A phenylalanine on a strand of a bacterial DUF4160 domain-containing protein marks this binding site, with a second phenylalanine, a tryptophan and many charged residues around it. The binder was an antibody Fv. All structures and binding outcomes here were computed, and none was measured.

Target sequence: MQKSGLCYEKFVTNEMPMPTVLLLLGWRLFFYANEGSEPIHIHCRKGDMECKFWLNTQSFDIEEAFSFNVTRAEKRVIRKIIFEHFEYIEKQWELFQGGRNEKTRR

Starting design: VH: QVQLVQSGAEVKKPGASVKVSCKASGYTFTIYPIHWVRQAPGQGLEWVGWIIISEDRTFYAQKFRGRVTMTRDTSISTAYMELSRLRSDDTAVYYCARLVHISSSDRPVMAPWGRGTLVTVSS VL: QAVLTQPPSVSGAPGQRVTISCTGSSSNGGYLSSVHWYQQLPGTAPKLLIYEDDYRASGVPDRFSGSKSGTSASLAITGLQAEDEADYYCQSGDRSSRGSVFGGGTQLTVL

Co-folded model of the target and the binder:
Amino acid sequence: MQKSGLCYEKFVTNEMPMPTVLLLLGWRLFFYANEGSEPIHIHCRKGDMECKFWLNTQSFDIEEAFSFNVTRAEKRVIRKIIFEHFEYIEKQWELFQGGRNEKTRR
Amino acid sequence: QVQLVQSGAEVKKPGASVKVSCKASGYTFTIYPIHWVRQAPGQGLEWVGWIIISEDRTFYAQKFRGRVTMTRDTSISTAYMELSRLRSDDTAVYYCARLVHISSSDRPVMAPWGRGTLVTVSS
Amino acid sequence: QAVLTQPPSVSGAPGQRVTISCTGSSSNGGYLSSVHWYQQLPGTAPKLLIYEDDYRASGVPDRFSGSKSGTSASLAITGLQAEDEADYYCQSGDRSSRGSVFGGGTQLTVL
């Protein structure tokens, strides 16, 4: 089977680590590696479209940080994906932050 | 209430630089980007660029690349736009604005604008 | 760089309907992202009217409406009033700058 990892790894290798959280309907949801300074959020990319959402875990809601080139229809799609996978994204955020903290303590 | 308060009018000579400030209040400054938009006398709105406050990432319209720098100081909730090598056709009102973004709530979205800063470039 | 084309002027009598078009250039690959509309009264900063193609901003009366189809968007104003006399701008995304672009603006005159 032809691996598609060639496209993924070659395009990411010179940037901050950007672990993929979810791939769905052409959307890539991911985190940037941060020094632990930002509240829980998710970056989303599909082609030329890019957006970022803050997750409000107390209210189970999201707040758009920014978007560009995103159509109204695709914004509805990405918001639905985030809501449907809200608890999963929250858990992955905690694991991502916890793994970084454990490395710095050890 | 949400406000964007800009620094006062400036008169500059050709070749100088100007730095306009935009102080935000009534919301968490780092949540939303700040855009800079200018309007020359009798002309339309011209997008200059934006800064993603939380990430300190900037994007500029092609026309201004190399002459504009957008920065922020999160400790005082203030964004800045600096334009260098000024010329007479840079005379304009410069606005900061929190352009449109989708809120997570059902409430209508706000997109506050500063009142503008007149920059006059004349010899 | 994307270009948004608006008619430079439109006019209407009180009580009538006017529309203002906003068309994306073909150089943008026929792509028009979410469109927003702003009103600028003389001597004031622009004010958001319509966002995300057809949602009204807070405090905007329902006689203002927006629509979008393909590479074209439209602002409609019904029940035209004297205070609607202003400049109107559309705004959308610009792929080349990874930012925004405004239309050239439309001066609305109320006869």

Numbering is sequential along each chain. Antibody residues are labelled heavy or light, and all others belong to the target. Each candidate was made from, and compared with, the best design so far, called the reference.

The first candidate combined heavy Ser104 to Gln with light Arg95 to Asn. The serine had hydrogen-bonded to target Asp61 and the Ile62 backbone, and the arginine had formed a salt bridge with Asp48. The candidate was predicted to bind far worse. It could not be placed reliably on the target, and losing the charge pair may have contributed.

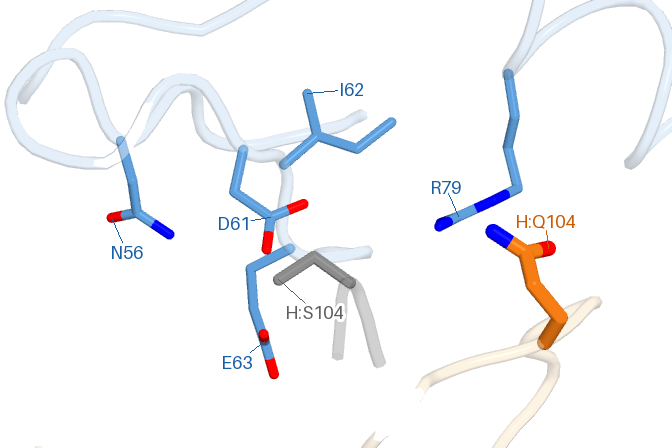
Heavy Ser104 to Gln is overlaid on the reference pose near target Asp61 and Ile62, with the old side chain gray, the new one orange and target residues blue. In every panel, a dashed line is a polar contact in that particular model; some don't hold up in repeat predictions, and the text doesn't count them.

Heavy Ser54 to Asp came with light Ser34 to Lys. The heavy serine had touched target Lys52 and Trp54, while the light one had hydrogen-bonded to the backbone of Val70 and Arg72. Predicted binding was much worse, with no dependable complex to inspect. A long lysine may fit poorly so close to the target backbone.

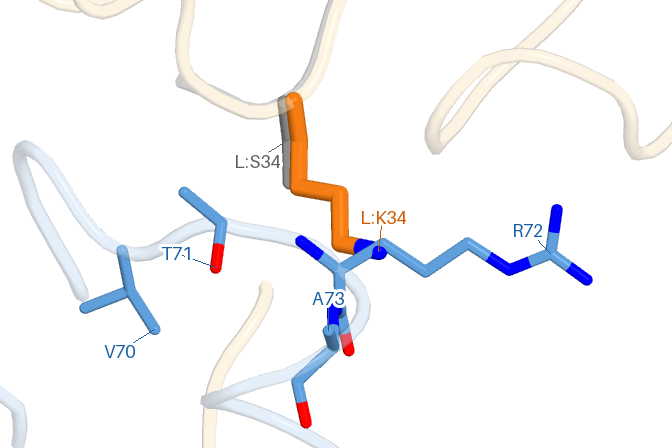
Light Ser34 to Lys is overlaid on the reference pose beside target Val70 and Arg72.

Heavy Ile102 to Val and light Glu52 to Val altered two residues lying against target Lys75. The isoleucine's backbone had also bonded to Glu64. This pair was predicted to bind far worse, and its position was uncertain. Valine cannot keep the glutamate's salt bridge with Lys75, a plausible cost.

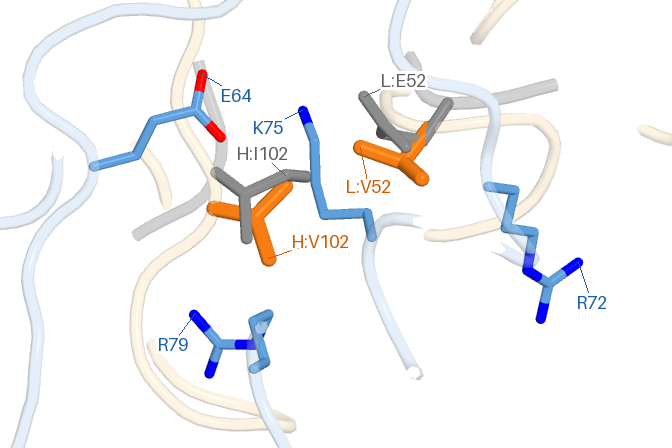
Heavy Ile102 to Val and light Glu52 to Val are shown with target Glu64 and Lys75.

Next came heavy Ile31 to Arg in CDR-H1 and heavy Leu99 to Tyr in CDR-H3. The isoleucine's backbone had bonded to target Trp54, and the leucine had lacked a steady partner. The candidate was predicted to bind better and became the reference. The arginine kept the backbone bond, lay against Trp54 and formed a salt bridge with Glu63. The tyrosine met Phe66 and hydrogen-bonded to Glu64 and Ser67. Either longer side chain could explain the gain.

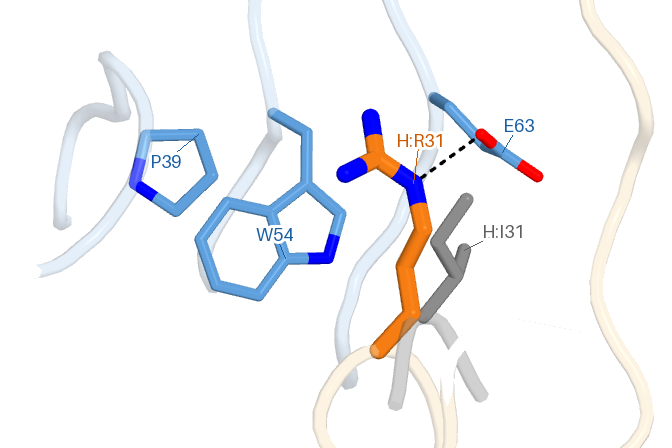
Heavy Ile31 to Arg is shown with target Trp54 and Glu63.

Heavy Tyr99 to Phe removed the hydroxyl facing target Glu64 and Ser67, while heavy His101 to Gly removed a ring resting on Glu64. Modelled binding was better, and both edits were carried forward. The phenylalanine had no steady contact, but heavy Ile102 gained backbone hydrogen bonds to Glu64, and heavy Arg107 paired with Glu63. Glycine may have let the loop settle against the target strand.

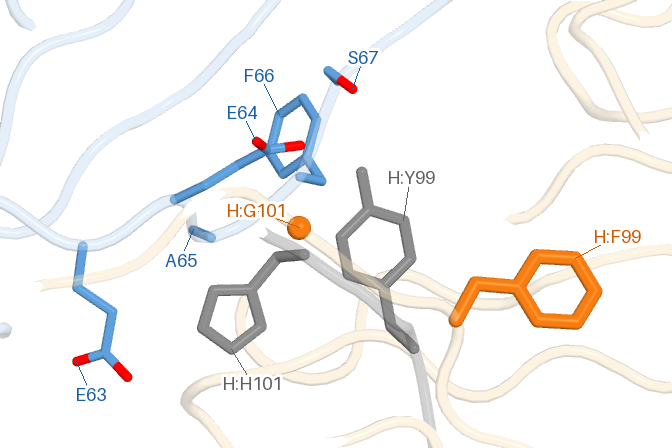
Heavy Tyr99 to Phe and heavy His101 to Gly appear beside target Glu64, Phe66 and Ser67.

Light Ser34 to Tyr was paired with light Asp94 to Thr. The serine had held the backbone of target Val70 and Arg72, and the aspartate's backbone had bonded to Asn69. The candidate was predicted to bind much worse. No trustworthy arrangement emerged, perhaps because tyrosine crowded the target backbone.

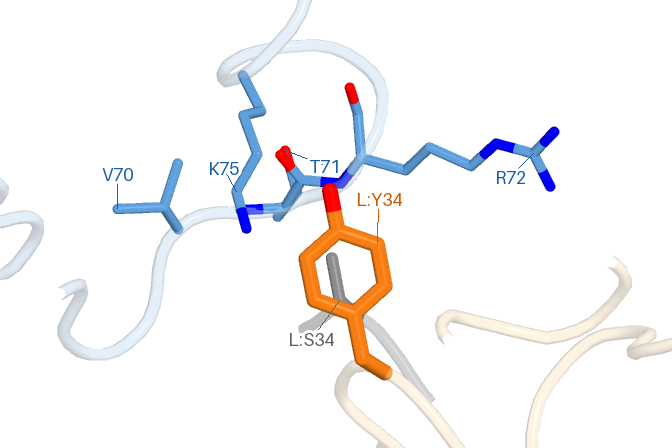
Light Ser34 to Tyr is shown with target Val70, Thr71 and Arg72.

Light Asp94 to Glu, alone, lengthened the residue whose backbone bonded to target Asn69. Predicted binding was about the same, so the reference stayed. The glutamate only grazed Asn69, suggesting that this bond mattered little or was offset by new packing elsewhere.

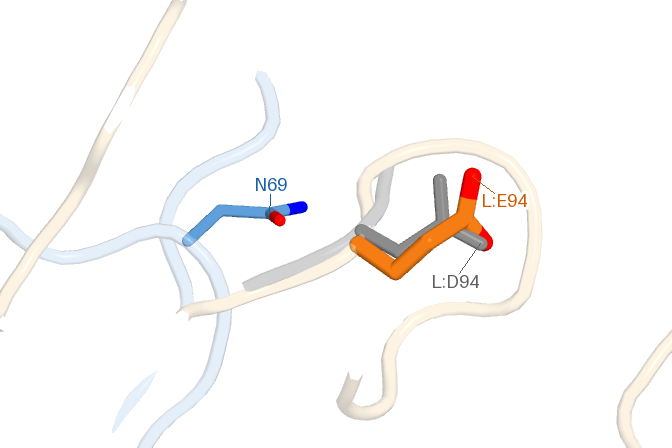
Light Asp94 to Glu appears next to target Asn69.

Heavy Ser104 to Tyr and light Arg98 to Phe followed. The serine by now only brushed target Asp61 and Ile62, whereas the arginine paired with Glu50 and leaned on Phe68. The prediction was for far worse binding. The tyrosine reached Phe83 and made a backbone bond with Ile62, and the phenylalanine still met Phe68. Losing the Glu50 salt bridge and light-chain hydrogen bonds to Asn69, Val70 and Arg72 probably outweighed that.

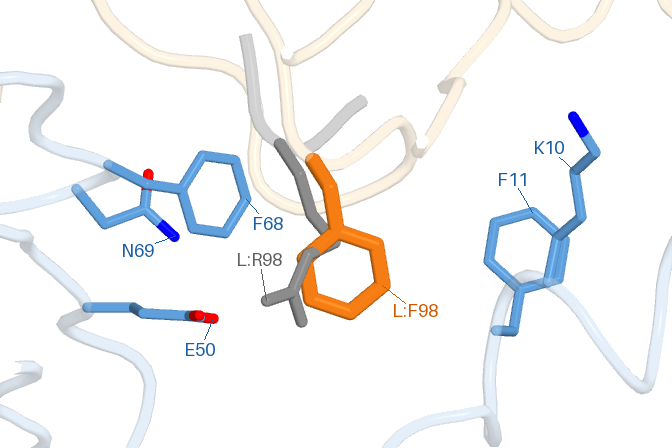
Light Arg98 to Phe is shown with target Glu50 and Phe68.

Another candidate carried heavy Arg31 to Thr, heavy Gly101 to Leu and light Ser34 to Asn. The arginine had engaged target Trp54 and Glu63, the glycine had skimmed Glu64, and the serine had bonded to Val70 and Arg72. It was predicted to bind far worse and had no reliable placement. The lost charge or added bulk at either small residue could be responsible.

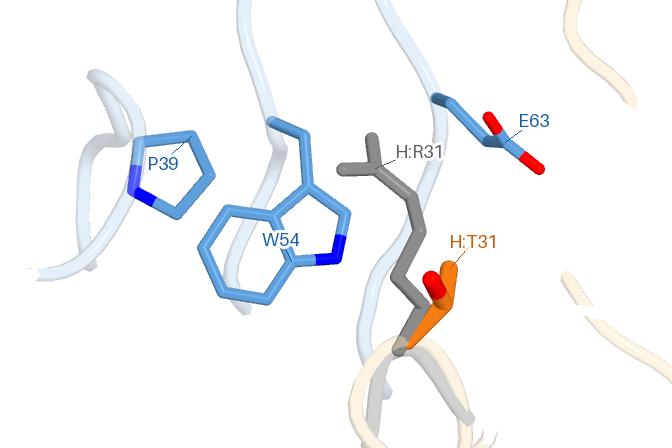
Heavy Arg31 to Thr appears beside target Trp54 and Glu63.

Heavy Ile102 to Val and heavy Ser103 to Asn changed neighbours in CDR-H3. The isoleucine had bonded through its backbone to target Glu64 and rested on Arg79, while the serine lay loosely near Ile62, Glu63 and Arg79. Computed binding was worse. Both new residues made only faint contact, and light Ser34 lost bonds to Val70 and Arg72, suggesting a shift that spread beyond the loop.

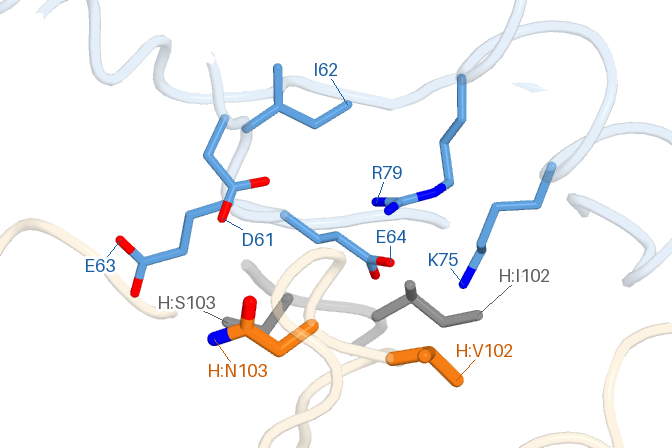
Heavy Ile102 to Val and heavy Ser103 to Asn are shown with target Glu64 and Arg79.

Heavy Thr30 to Ser trimmed a residue that scarcely reached target Trp54. Predicted binding was essentially unchanged, and the edit was not kept. Serine was equally peripheral, so the methyl group probably contributed little.

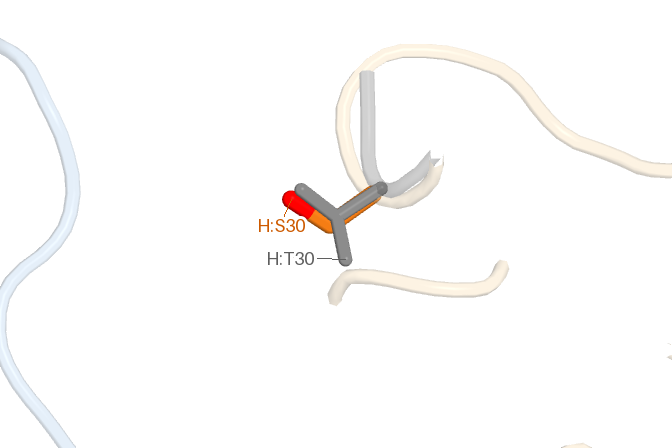
Heavy Thr30 to Ser is shown with no target residue close enough to draw.

Heavy Ile102 to Pro, light Ser34 to Asn and light Arg98 to Gly were tried together. The isoleucine had contacted target Glu64 and Arg79, the serine Val70 and Arg72, and the arginine Glu50 and Phe68. This candidate was predicted to bind much worse, with its geometry unresolved. Proline lacks a backbone hydrogen-bond donor and glycine cannot form the salt bridge, so both are plausible causes.

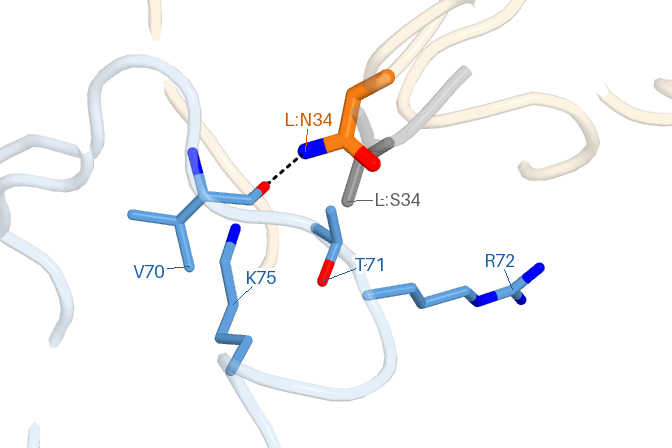
Light Ser34 to Asn appears beside target Val70 and Arg72.

Heavy Ser104 to Arg was a single edit at the residue brushing target Asp61 and Ile62. It was predicted to bind better and gave the new reference. The arginine lay against Asp61, where its positive charge is likely welcome, although no salt bridge was seen. CDR-H2 gained packing on Trp54, Phe66 and Phe68, while light Ser34 lost bonds to Val70 and Arg72.

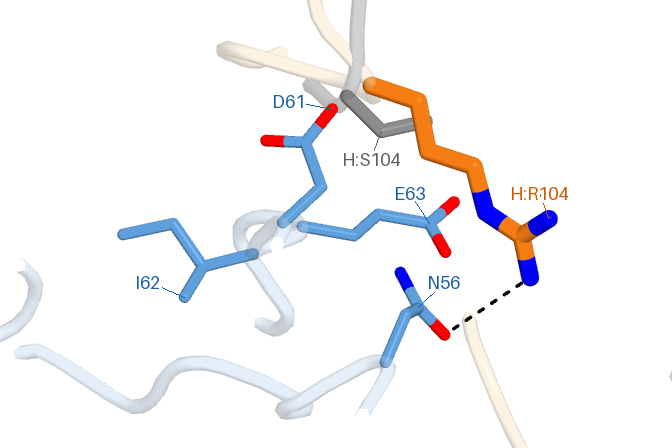
Heavy Ser104 to Arg is shown with target Asp61 and Ile62.

Heavy Pro33 to Glu and heavy Ile52 to Met came with light Asp53 to Tyr. The proline had touched target Phe66, the isoleucine Phe66 and Phe68, and the aspartate only the edge of Arg72. Modelled binding was far worse, and no credible complex resulted. Placing a charge against the aromatic patch may have been costly.

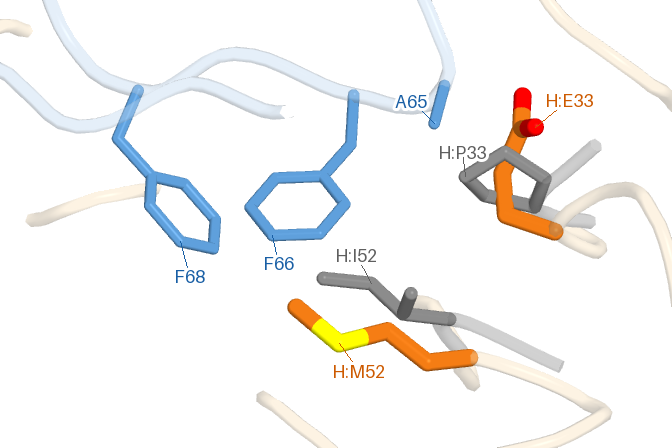
Heavy Ile52 to Met and heavy Pro33 to Glu are overlaid on the reference pose near target Phe66 and Phe68.

Heavy Trp50 to Tyr and heavy Arg104 to Asn replaced residues resting on target Phe68 and Asp61, respectively. The pair was predicted to bind far worse. The tyrosine found no steady partner, the asparagine hardly reached Asp61, and other CDR-H2 contacts with Phe66 and Phe68 disappeared. Both replacements may have been too short.

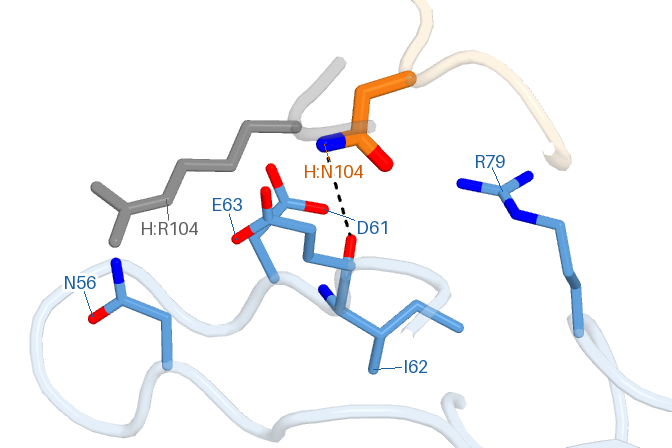
Heavy Arg104 to Asn appears with target Asp61, Ile62 and Arg79.

Heavy Ile102 to Tyr was combined with light Arg95 to Lys. The isoleucine had engaged target Glu64 and Arg79, and the arginine Asp48 and Asn69. Predicted binding was worse. Those contacts survived, and the tyrosine added Ile62, so the local changes do not explain the result. Packing lost elsewhere, on Phe68 and Glu64, might.

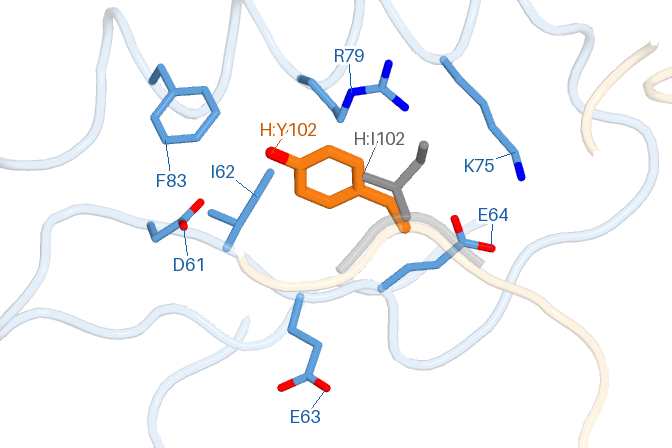
Heavy Ile102 to Tyr is shown with target Ile62, Glu64 and Arg79.

Heavy Phe99 to Tyr was joined by light Tyr31 to Glu and light Asp53 to Glu. In this reference the phenylalanine lay against target Glu64 and Phe66, the light tyrosine had no steady partner, and the aspartate grazed Arg72. The candidate was predicted to bind better, and all three edits were kept. The restored hydroxyl brought hydrogen bonds to Glu64 and Ser67, while light Glu31 met Thr71 and light Glu53 met Arg72. Any of these could have helped.

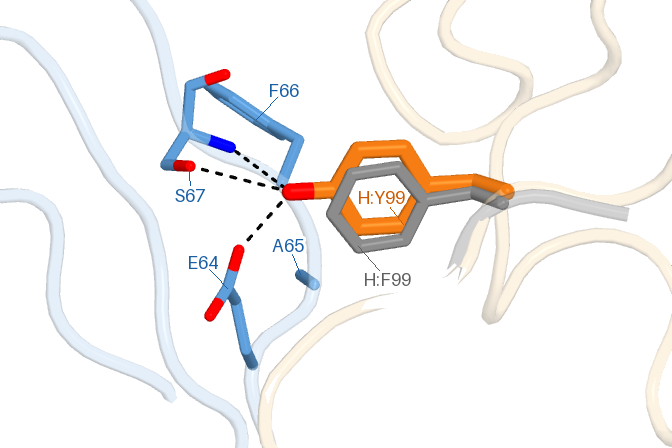
Heavy Phe99 to Tyr appears beside target Glu64, Phe66 and Ser67.

That candidate was the best overall and was predicted to bind far better than the start. It carried heavy Ile31 to Arg, heavy Leu99 to Tyr, heavy His101 to Gly, heavy Ser104 to Arg, light Tyr31 to Glu and light Asp53 to Glu.

Final design: VH: QVQLVQSGAEVKKPGASVKVSCKASGYTFTRYPIHWVRQAPGQGLEWVGWIIISEDRTFYAQKFRGRVTMTRDTSISTAYMELSRLRSDDTAVYYCARYVGISRSDRPVMAPWGRGTLVTVSS VL: QAVLTQPPSVSGAPGQRVTISCTGSSSNGGELSSVHWYQQLPGTAPKLLIYEEDYRASGVPDRFSGSKSGTSASLAITGLQAEDEADYYCQSGDRSSRGSVFGGGTQLTVL

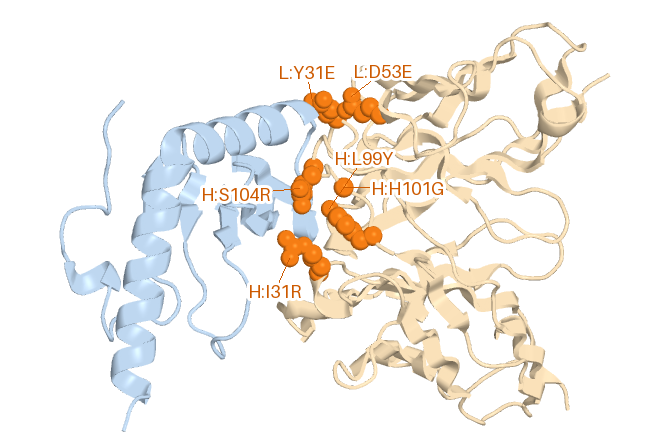
The final complex is shown with the target pale blue, the binder pale orange and side chains that differ from the start as orange spheres.

The predictions favored covering target Phe66 and Phe68 with large nonpolar side chains, notably heavy Trp50 and heavy Ile52, with heavy Tyr99 adding hydrogen bonds alongside. Along the strand at Glu64, they favored a small heavy Gly101 beside the backbone bonds of heavy Ile102. Complementary charges surrounded this core: heavy Arg31, heavy Arg104, light Arg95 and light Arg98 faced target Glu63, Asp61, Asp48 and Glu50, while acidic CDR-L2 residues faced Arg72 and Lys75. Of the retained edits, only heavy Ser104 to Arg was tested alone.

The predictions disfavored candidates that removed salt bridges, enlarged light Ser34, replaced heavy Ile102, shrank heavy Trp50 or put a charge at heavy Pro33. Each of those edits came with others, so its individual cost remained uncertain.